The target is a C2 domain-containing protein from Entamoeba, and the sequence used here may be only one domain of it. C2 domains are compact beta-sandwich folds, many of which bind membranes.

Target sequence: MKISVRLGEAQFEKSTKLTLNLSEVQICQGRFIIVQCGDQKFQSSTEKTSTPQFSDCFSINIVPSQRPMILFEYYETFIVKSSVYKAFVIIETNHLSYNKDVSQWIEFSNGGRLFVTLRLCN

The binder is a nanobody of 117 residues, a single antibody domain that reaches its target mainly through three loops, CDR1, CDR2 and CDR3. Both chains are numbered sequentially from their first residue.

Starting binder sequence: EVQLVESGGGLVQTGGSLRLSCTASGSDFSLFNRGWYRQVPGTQYELVAGINIFGDTFYEDSVKGRFTISRDNAKNTLYLQMNSLKPEDTGMYYCAGWVLRTGKYSWGQGTQVTVSS

Here is the predicted structure of the unmutated complex.
């Protein structure tokens, strides 16, 4: 049994910066999502814009009786660093019905938003 | 309501160590994804160290190898062991955790860490 996770439209802060020292600032080069459930991790494409259209779709393997939590983590990339963990959101899956899409906007701890579609399936 | 209380901050010389503690209290709560954040004056809040609901730990690059996050679930306490402190580590350190019941982050009041040269 699986939970299908499809990423869609997102809305993030436009002009994020990384301060390296008192006078040096780096501009965010990209944004990506890590989707995690237990020891299963999936990484989205890296998008340059603050309002990307993700098209990633991931399959999470579950035991048929399991209704786990899913963790979404938001990362930014910079020239001098490969990635910076910025925010997250946790969603429960105990409301999913077999073979029915559930679509929703989820809100990250920093106020960013991501449209996701979940489906419990074989 | 969840309350987070930090302790262990203070003044220390370069190369010194501090251990921060954050105790969670309250009723009817589930606290997930916990971490230590810091604000250096004139900057945004940055995650210093975190532990997610699955037990994975994360560290800001500048603190890797010097700081260690840990938790004691029996005491509802989160720790940050800070070694080899540098003046750039000076700032207000906040404990924060995600409260599933409210869908919001709960924050402590912060503890000041000052590292003199």
């Amino acid at each position: 049994m699986k939970i299908s996770v499809r990423l869609g439209e997102a809305q993030f802060e436009k002009s994020t910066k990384l301060t390296l020292n008192l006078s040096e600032v780096q501009i965010c080069q990209g944004r990506f999502i890590i989707v995690q459930c237990g020891d299963q991790k999936f990484q989205s494409s890296t998008e340059k814009t603050s309002t990307p259209q993700f098209s990633d779709c991931f399959s999470i393997n579950i035991v048929p009786s399991q209704r786990p939590m899913i963790l979404f983590e938001y990362y930014e990339t910079f020239i001098v660093k490969s990635s910076v963990y910025k925010a997250f959101v946790i969603i429960e899956t105990n409301h999913l019905s077999y073979n029915k899409d559930v679509s929703q906007w989820i809100e990250f701890s920093n106020g960013g938003r991501l449209f996701v579609t979940l489906r419990l399936c074989n | 309501e969840v309350q987070l209380v930090e302790s262990g901050g203070g003044l220390v010389q370069t190369g010194g160590s501090l251990r921060l503690s954050c105790t969670a209290s309250g009723s009817d709560f589930s606290l997930f994804n916990r971490g230590w954040y810091r604000q250096v004056p004139g900057t945004q809040y940055e995650l210093v160290a975190g532990i997610n609901i699955f037990g994975d730990t994360f560290y800001e690059d500048s603190v890797k190898g010097r700081f260690t996050i840990s938790r004691d679930n029996a005491k509802n306490t989160l720790y940050l062991q800070m070694n080899s402190l540098k003046p750039e580590d000076t700032g207000m350190y906040y404990c924060a955790g995600w409260v599933l019941r409210t869908g919001k982050y709960s924050w402590g009041q912060g503890t000041q860490v000052t590292v003199s040269s």

The site lies mostly on the target's strands. Its middle is greasy and aromatic, with Met69, Leu71, Tyr85, Phe88 and Ile90. Around this are polar and charged residues: Gln36, Lys41, Glu73 and Glu92 on strands, and Lys81 and Ser109 in loops. In the starting model, the binder's Phe32, Asn33, Trp98 and Tyr105 lay over the greasy middle, Phe54 covered Gln36, Cys37, Gly38 and Leu71, and Asp56 paired with Lys41.

Everything below is computed: a structure prediction model supplied both the poses and the interface judgments behind each verdict, and no assay was run.

### Candidate 1: Tyr105→Gln

Tyr105→Gln, a single mutation in CDR3 of the starting design, was computed to be strongly unfavorable, so the starting design remained the current lead. Tyr105 had rested against the target's Phe88. With Gln there, the model could not place the binder confidently, so the new contacts are unknown. A likely reason is the loss of an aromatic ring facing another aromatic ring.

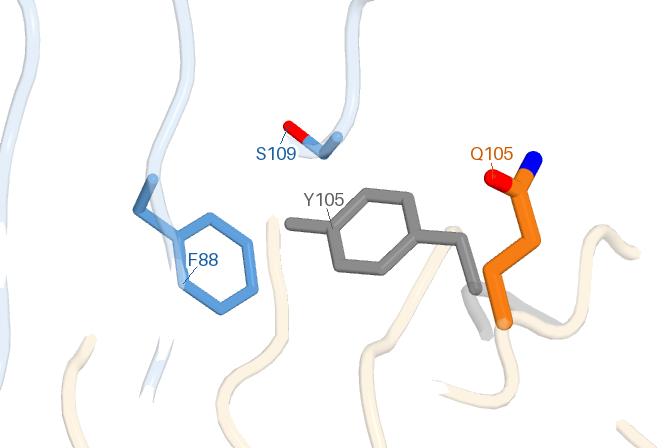
Tyr105→Gln laid onto the earlier design's pose, with the old side chain gray, the new one orange and the target's Phe88 and Ser109 blue. Throughout, dashed lines are the polar contacts of just the one model drawn; the text counts only contacts that most of the models share.

### Candidate 2: Phe32→Gln + Phe54→Tyr + Tyr105→Phe

Phe32→Gln + Phe54→Tyr + Tyr105→Phe, one mutation in each CDR, was computed to be strongly unfavorable, and the current lead was kept. In the lead, Phe32 touched the target's Met69 and Ile90, Phe54 covered Gln36, Cys37, Gly38 and Leu71, and Tyr105 met Phe88. No reliable placement came back for the triple mutant. Swapping Phe32 for polar Gln beside two greasy residues may have hurt, but the three mutations cannot be separated.

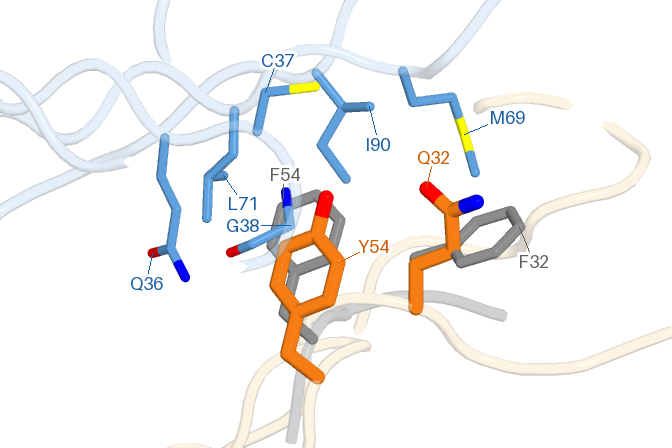
Phe54→Tyr and Phe32→Gln laid onto the earlier design's pose, with the target's Gln36, Cys37, Gly38, Met69, Leu71 and Ile90.

### Candidate 3: Phe54→Ser + Leu100→Tyr

Phe54→Ser in CDR2 + Leu100→Tyr in CDR3 was computed to be strongly unfavorable; neither mutation was carried forward. Phe54 had its broad contact with Gln36, Cys37, Gly38 and Leu71, while Leu100 touched Glu92 on the target. The model gave no trustworthy pose for the pair. Ser is far too small to cover what Phe54 covered, which probably counted against the candidate, though the effect of Tyr100 remained hidden.

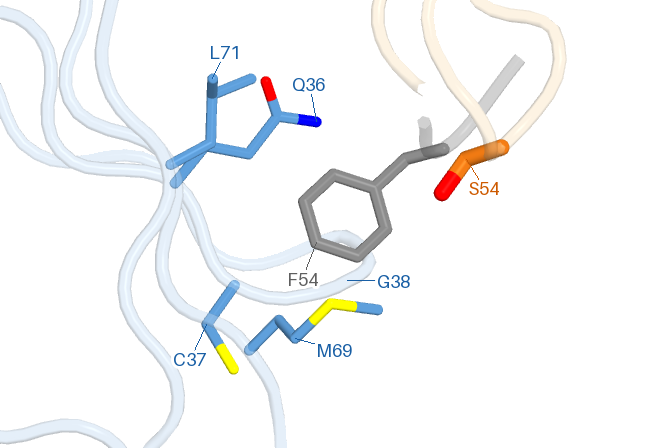
Phe54→Ser laid onto the earlier design's pose, with the target's Gln36, Cys37, Gly38, Met69 and Leu71.

### Candidate 4: Phe32→Tyr + Phe54→Tyr + Phe58→Leu

Phe32→Tyr + Phe54→Tyr + Phe58→Leu was computed to be strongly unfavorable, leaving the current lead in place. The first two positions, in CDR1 and CDR2, held the contacts already described; Phe58, also in CDR2, only grazed the target's Glu73. The mutant's position on the target was too uncertain to read. Two of the mutations add a hydroxyl to a Phe in contact with greasy residues, a possible cost, but no single mutation can be blamed.

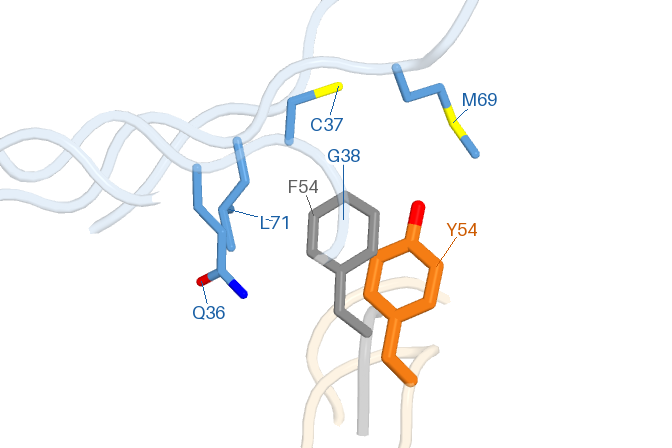
Phe54→Tyr laid onto the earlier design's pose, with the target's Gln36, Cys37, Gly38, Met69 and Leu71.

### Candidate 5: Asn33→Gln + Asn52→Leu + Phe54→Leu

Asn33→Gln + Asn52→Leu + Phe54→Leu was computed to be strongly unfavorable, and all three mutations were dropped. In the lead, Asn33 of CDR1 lay against Phe88, while Asn52 of CDR2 hydrogen-bonded to the target's Gln36 and touched Leu71. The mutant's pose was not confident. Leu52 cannot make a side-chain hydrogen bond, so losing the link to Gln36 is one plausible contributor among three changes.

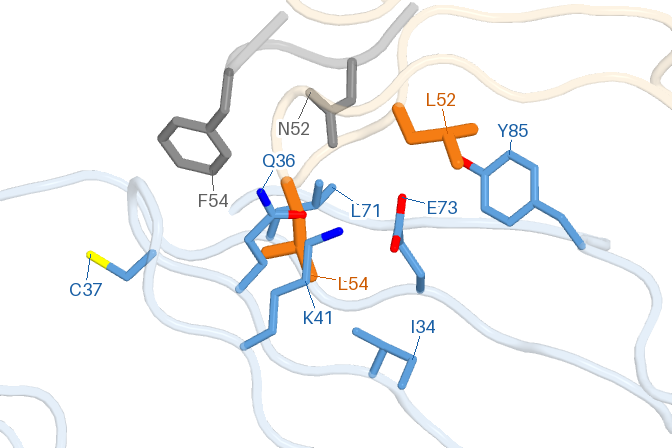
Phe54→Leu and Asn52→Leu laid onto the earlier design's pose, with the target's Ile34, Gln36, Cys37, Lys41, Leu71, Glu73 and Tyr85.

### Candidate 6: Phe54→Asn

Phe54→Asn, tested alone, was computed to be strongly unfavorable, so Phe54 stayed in the current lead. This CDR2 ring had covered Gln36, Cys37, Gly38 and Leu71, and with Asn in its place the model lost confidence in the whole arrangement. Here the result does belong to position 54. Asn is smaller and polar, and it probably could not replace the ring's greasy coverage.

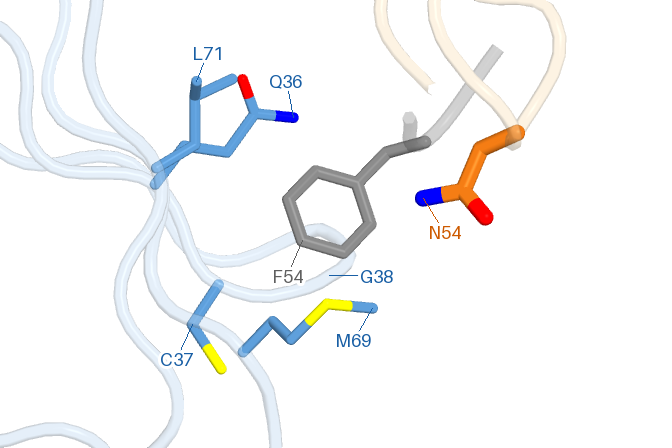
Phe54→Asn laid onto the earlier design's pose, with the target's Gln36, Cys37, Gly38, Met69 and Leu71.

### Candidate 7: Phe32→Trp

Phe32→Trp, a single mutation in CDR1, was computed to be strongly unfavorable, and the current lead was unchanged. Phe32 had touched Met69 and Ile90. Trp is also aromatic and greasy, so loss of that character cannot be the explanation; its larger size may have been hard to fit. With no dependable pose for the mutant, that remains a guess.

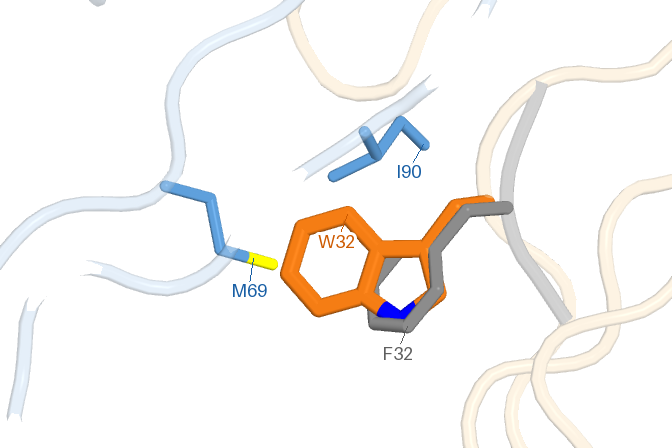
Phe32→Trp laid onto the earlier design's pose, with the target's Met69 and Ile90.

### Candidate 8: Gly103→Arg + Tyr105→Gln

Gly103→Arg + Tyr105→Gln, both in CDR3, was computed to be favorable, and the pair became the current lead. Gln105 kept contact with Phe88, as Tyr105 had. Neither Gly103 nor Arg103 held a steady contact with the target, so the contacts do not explain the gain. Tyr105→Gln had been unfavorable alone, which means the improvement depended on Arg103 being present; Arg103 without Gln105 was not tested.

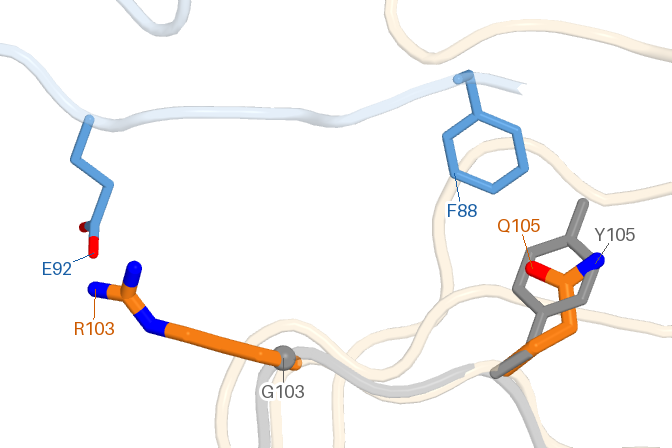
Tyr105→Gln and Gly103→Arg, with the target's Phe88 and Glu92.

### Candidate 9: Asn33→Val

Asn33→Val in CDR1 was computed to be strongly unfavorable, so Asn33 was retained. In the new lead, Asn33 hydrogen-bonded to the target's Tyr85 and lay against Phe88. Val33 kept the Phe88 contact but not the hydrogen bond, since its side chain has no polar group. Trp98 also lost its contact with Ile90, and Gln105 its contact with Phe88. The missing polar group is the likeliest root of the problem.

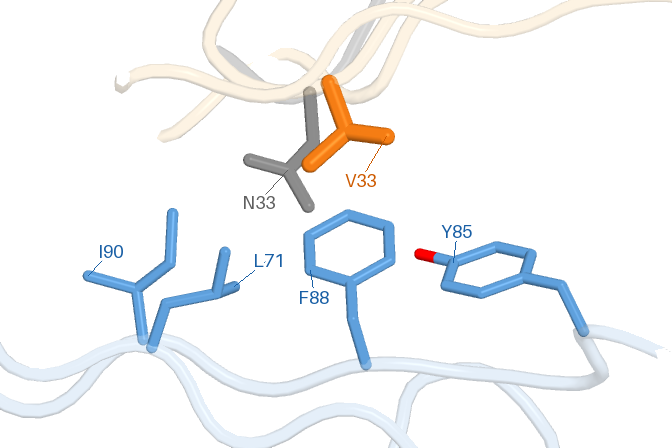
Asn33→Val, with the target's Leu71, Tyr85, Phe88 and Ile90.

### Candidate 10: Phe58→His

Phe58→His in CDR2 was computed to be favorable and was carried into the current lead. Phe58 had rested on Tyr85. His58 kept that contact and added a hydrogen bond to the target's Glu73, while the binder's Asn52 gained a hydrogen bond to the same Glu73. The gain probably came from pairing a polar ring with an acidic residue that Phe could not satisfy, without giving up the contact with Tyr85.

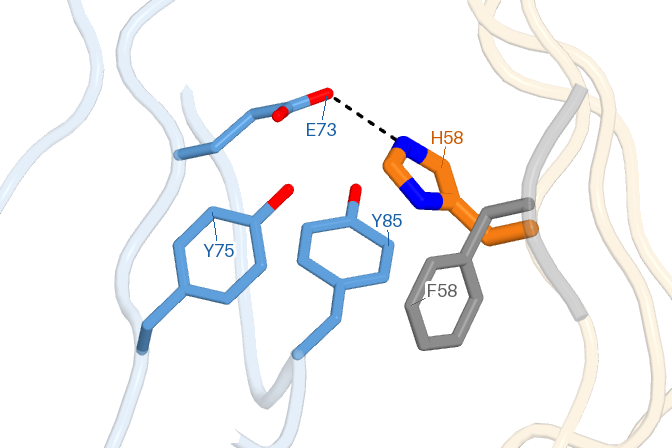
Phe58→His, with the target's Glu73, Tyr75 and Tyr85.

### Candidate 11: Trp98→Leu

Trp98→Leu in CDR3 was computed to be strongly unfavorable, and Trp98 stayed. In the lead, Trp98 touched Phe88, Ile90 and Ser109 of the target. Leu98 still reached Phe88 and Ile90 but no longer Ser109. Leu is greasy too, so the penalty more likely reflects the loss of size and of the aromatic ring.

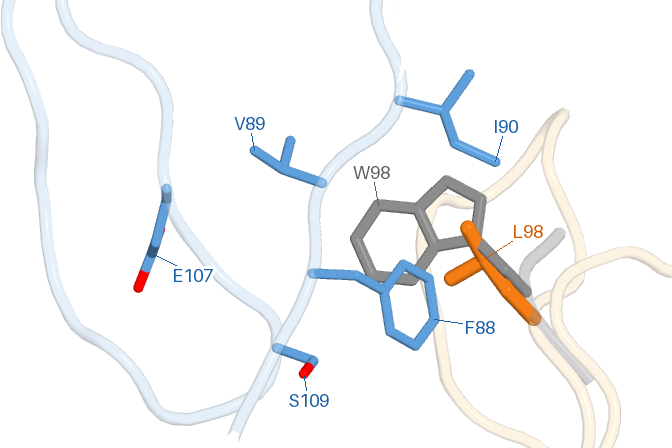
Trp98→Leu, with the target's Phe88, Val89, Ile90, Glu107 and Ser109.

### Candidate 12: Asn33→Gly + Trp98→Tyr + Arg103→Gln

Asn33→Gly + Trp98→Tyr + Arg103→Gln was computed to be strongly unfavorable, and the current lead held. Gly33 lost the contact with Phe88, Tyr98 kept Phe88 and Ile90 but not Ser109, and Gln103 merely brushed Ile90. The binder also shifted on the target, and both hydrogen bonds to Glu73, from Asn52 and His58, disappeared. Gly has no side chain to replace that of Asn33, but the three effects cannot be untangled.

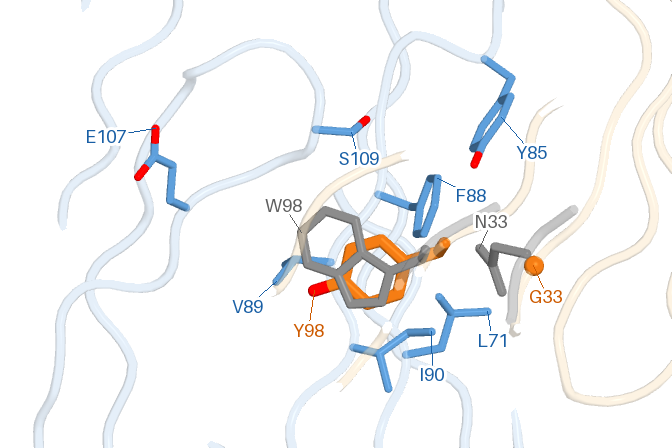
Trp98→Tyr and Asn33→Gly, with the target's Leu71, Tyr85, Phe88, Val89, Ile90, Glu107 and Ser109.

### Candidate 13: Asn33→Arg + Arg103→Gln

Asn33→Arg + Arg103→Gln was computed to be strongly unfavorable, despite several new contacts, and was set aside. Arg33 formed a salt bridge with Glu73 and touched Tyr85 and Phe88. As the pose shifted, the binder's Phe32 moved onto Phe88, Glu60 paired with the target's Lys81, and Asp61 hydrogen-bonded to the backbone of Ser82. In exchange, Phe32 left Met69, His58 lost its hydrogen bond to Glu73, and Trp98 lost Ile90. The new charge pairs apparently did not make up for the disturbed arrangement.

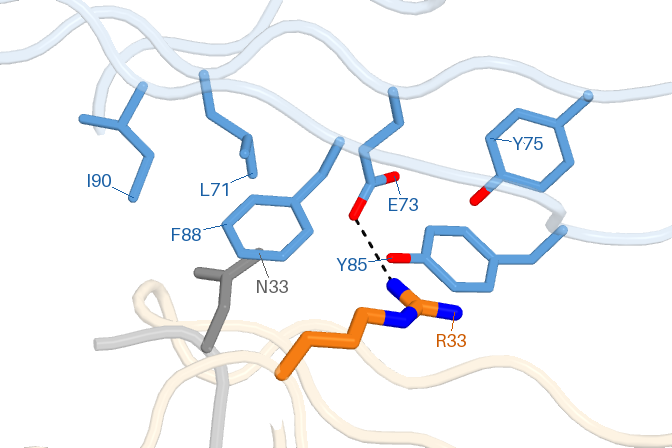
Asn33→Arg, with the target's Leu71, Glu73, Tyr75, Tyr85, Phe88 and Ile90.

### Candidate 14: Phe32→Tyr + Trp98→Met + Leu100→Gly

Phe32→Tyr + Trp98→Met + Leu100→Gly was computed to be strongly unfavorable, and the current lead was kept. Before the change, Phe32 touched Met69 and Ile90, Trp98 touched Phe88, Ile90 and Ser109, and Leu100 touched Met69. The mutant had no settled pose. Two of the mutations remove bulk from CDR3, which may have weakened its greasy contact, though none was tested separately here.

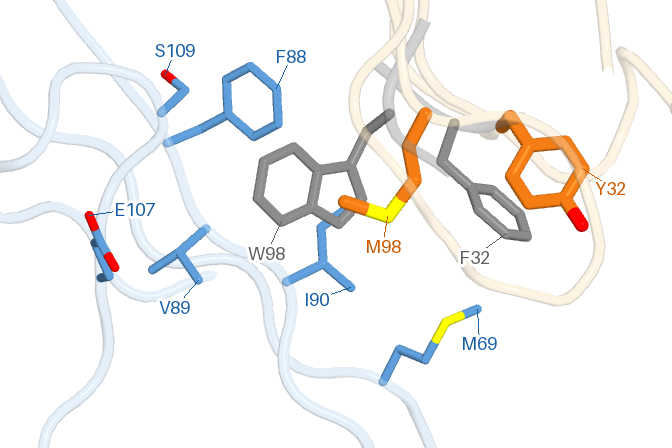
Trp98→Met and Phe32→Tyr laid onto the earlier design's pose, with the target's Met69, Phe88, Val89, Ile90, Glu107 and Ser109.

### Candidate 15: Asn33→Gly + Asn52→Met

Asn33→Gly + Asn52→Met was computed to be strongly unfavorable, so both Asn residues remained. Gly33 made no steady contact with the target. Met52 touched Leu71 and Phe88 but gave up the hydrogen bonds Asn52 had made to Gln36 and Glu73, and the binder's Asp56 lost its own hydrogen bond to Gln36. Added greasy contact seems not to have paid for the lost polar ones, with the share of each mutation unresolved.

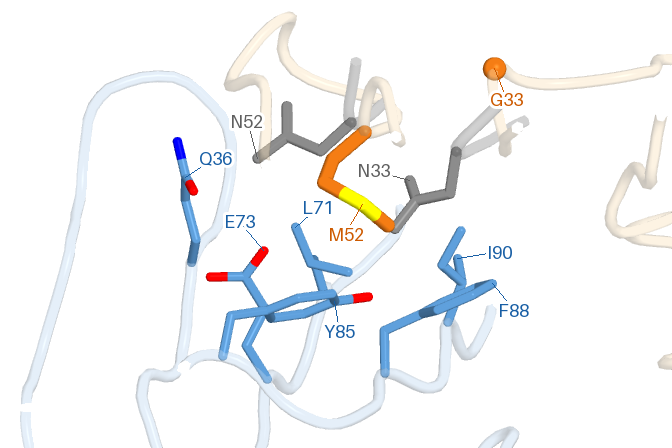
Asn52→Met and Asn33→Gly, with the target's Gln36, Leu71, Glu73, Tyr85, Phe88 and Ile90.

### Candidate 16: Leu31→Ile + Thr57→Lys + Leu100→Tyr

Leu31→Ile + Thr57→Lys + Leu100→Tyr, one mutation in each CDR, was computed to be favorable, and the trio became the current lead. Positions 31 and 57 had no steady target contact before or after. Tyr100 kept Leu100's contact with Met69 and added both contact and a hydrogen bond with Glu92. Arg103 now formed a salt bridge with Glu92, while Phe32 lost Met69. The new polar links to Glu92 are the likeliest source of the gain, but the three mutations were not tested apart.

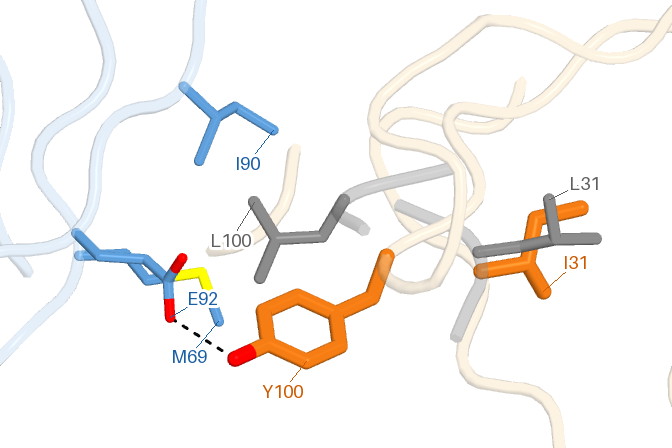
Leu100→Tyr and Leu31→Ile, with the target's Met69, Ile90 and Glu92.

### The final design

The last candidate was the best overall, and was computed to be far more favorable than the starting design, with a confident predicted interface. It carries Leu31→Ile, Thr57→Lys, Phe58→His, Leu100→Tyr, Gly103→Arg and Tyr105→Gln.

Final binder sequence: EVQLVESGGGLVQTGGSLRLSCTASGSDFSIFNRGWYRQVPGTQYELVAGINIFGDKHYEDSVKGRFTISRDNAKNTLYLQMNSLKPEDTGMYYCAGWVYRTRKQSWGQGTQVTVSS

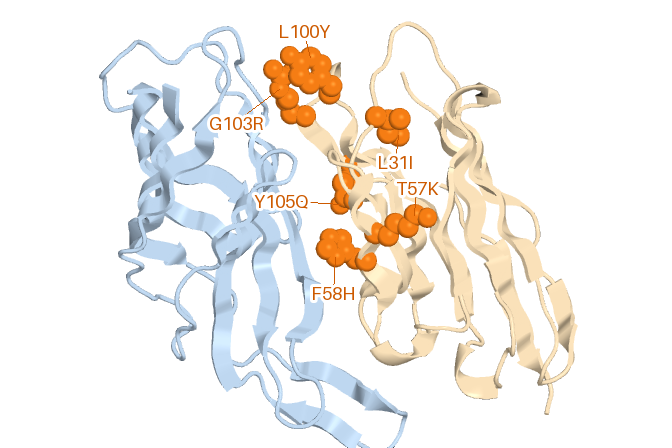
The whole final complex, with the target pale blue, the binder pale orange and the side chains that differ from the start shown as orange spheres.

### What this target wants from a binder

The predictions favor a binder that covers the greasy middle of the site and answers the acidic residues beside it. Position 98 wants a large aromatic: Trp98 sits on Phe88 and Ile90, and Leu alone was strongly unfavorable, as were the combinations with Tyr or Met. Position 54 wants Phe, over Gln36, Cys37, Gly38 and Leu71. Asn failed there alone; Ser, Leu and Tyr failed only in company, so the evidence against them is weaker.

Position 33 favors Asn, a small polar residue against Phe88. Val was unfavorable alone, and Gln, Gly and Arg were unfavorable in combinations. Asn also suits position 52, where it hydrogen-bonds to Gln36 and Glu73; the greasy replacements Leu and Met appeared only in losing combinations.

Glu73 and Glu92 reward polar or positively charged partners. His58 serves Glu73 while keeping Tyr85 covered, and was favorable on its own. Tyr100 and Arg103 both engage Glu92 in the final model, though each arrived with other mutations. Position 105 depends on its surroundings: Gln was unfavorable beside Gly103 but part of a gain beside Arg103.

Phe32 is less clear. Trp was unfavorable there in the starting design, yet Phe32 has no listed contact in the final model. Leu47 on Tyr85, Ile53 on Met69, Leu71 and Ile90, and Asp56 with Gln36 and Lys41 also carry the interface, but were never varied. What to avoid, on these predictions, is shrinking the aromatics at 54 and 98, trading the polar side chains at 33 and 52 for greasy ones, or accepting new charge pairs that shift the whole pose.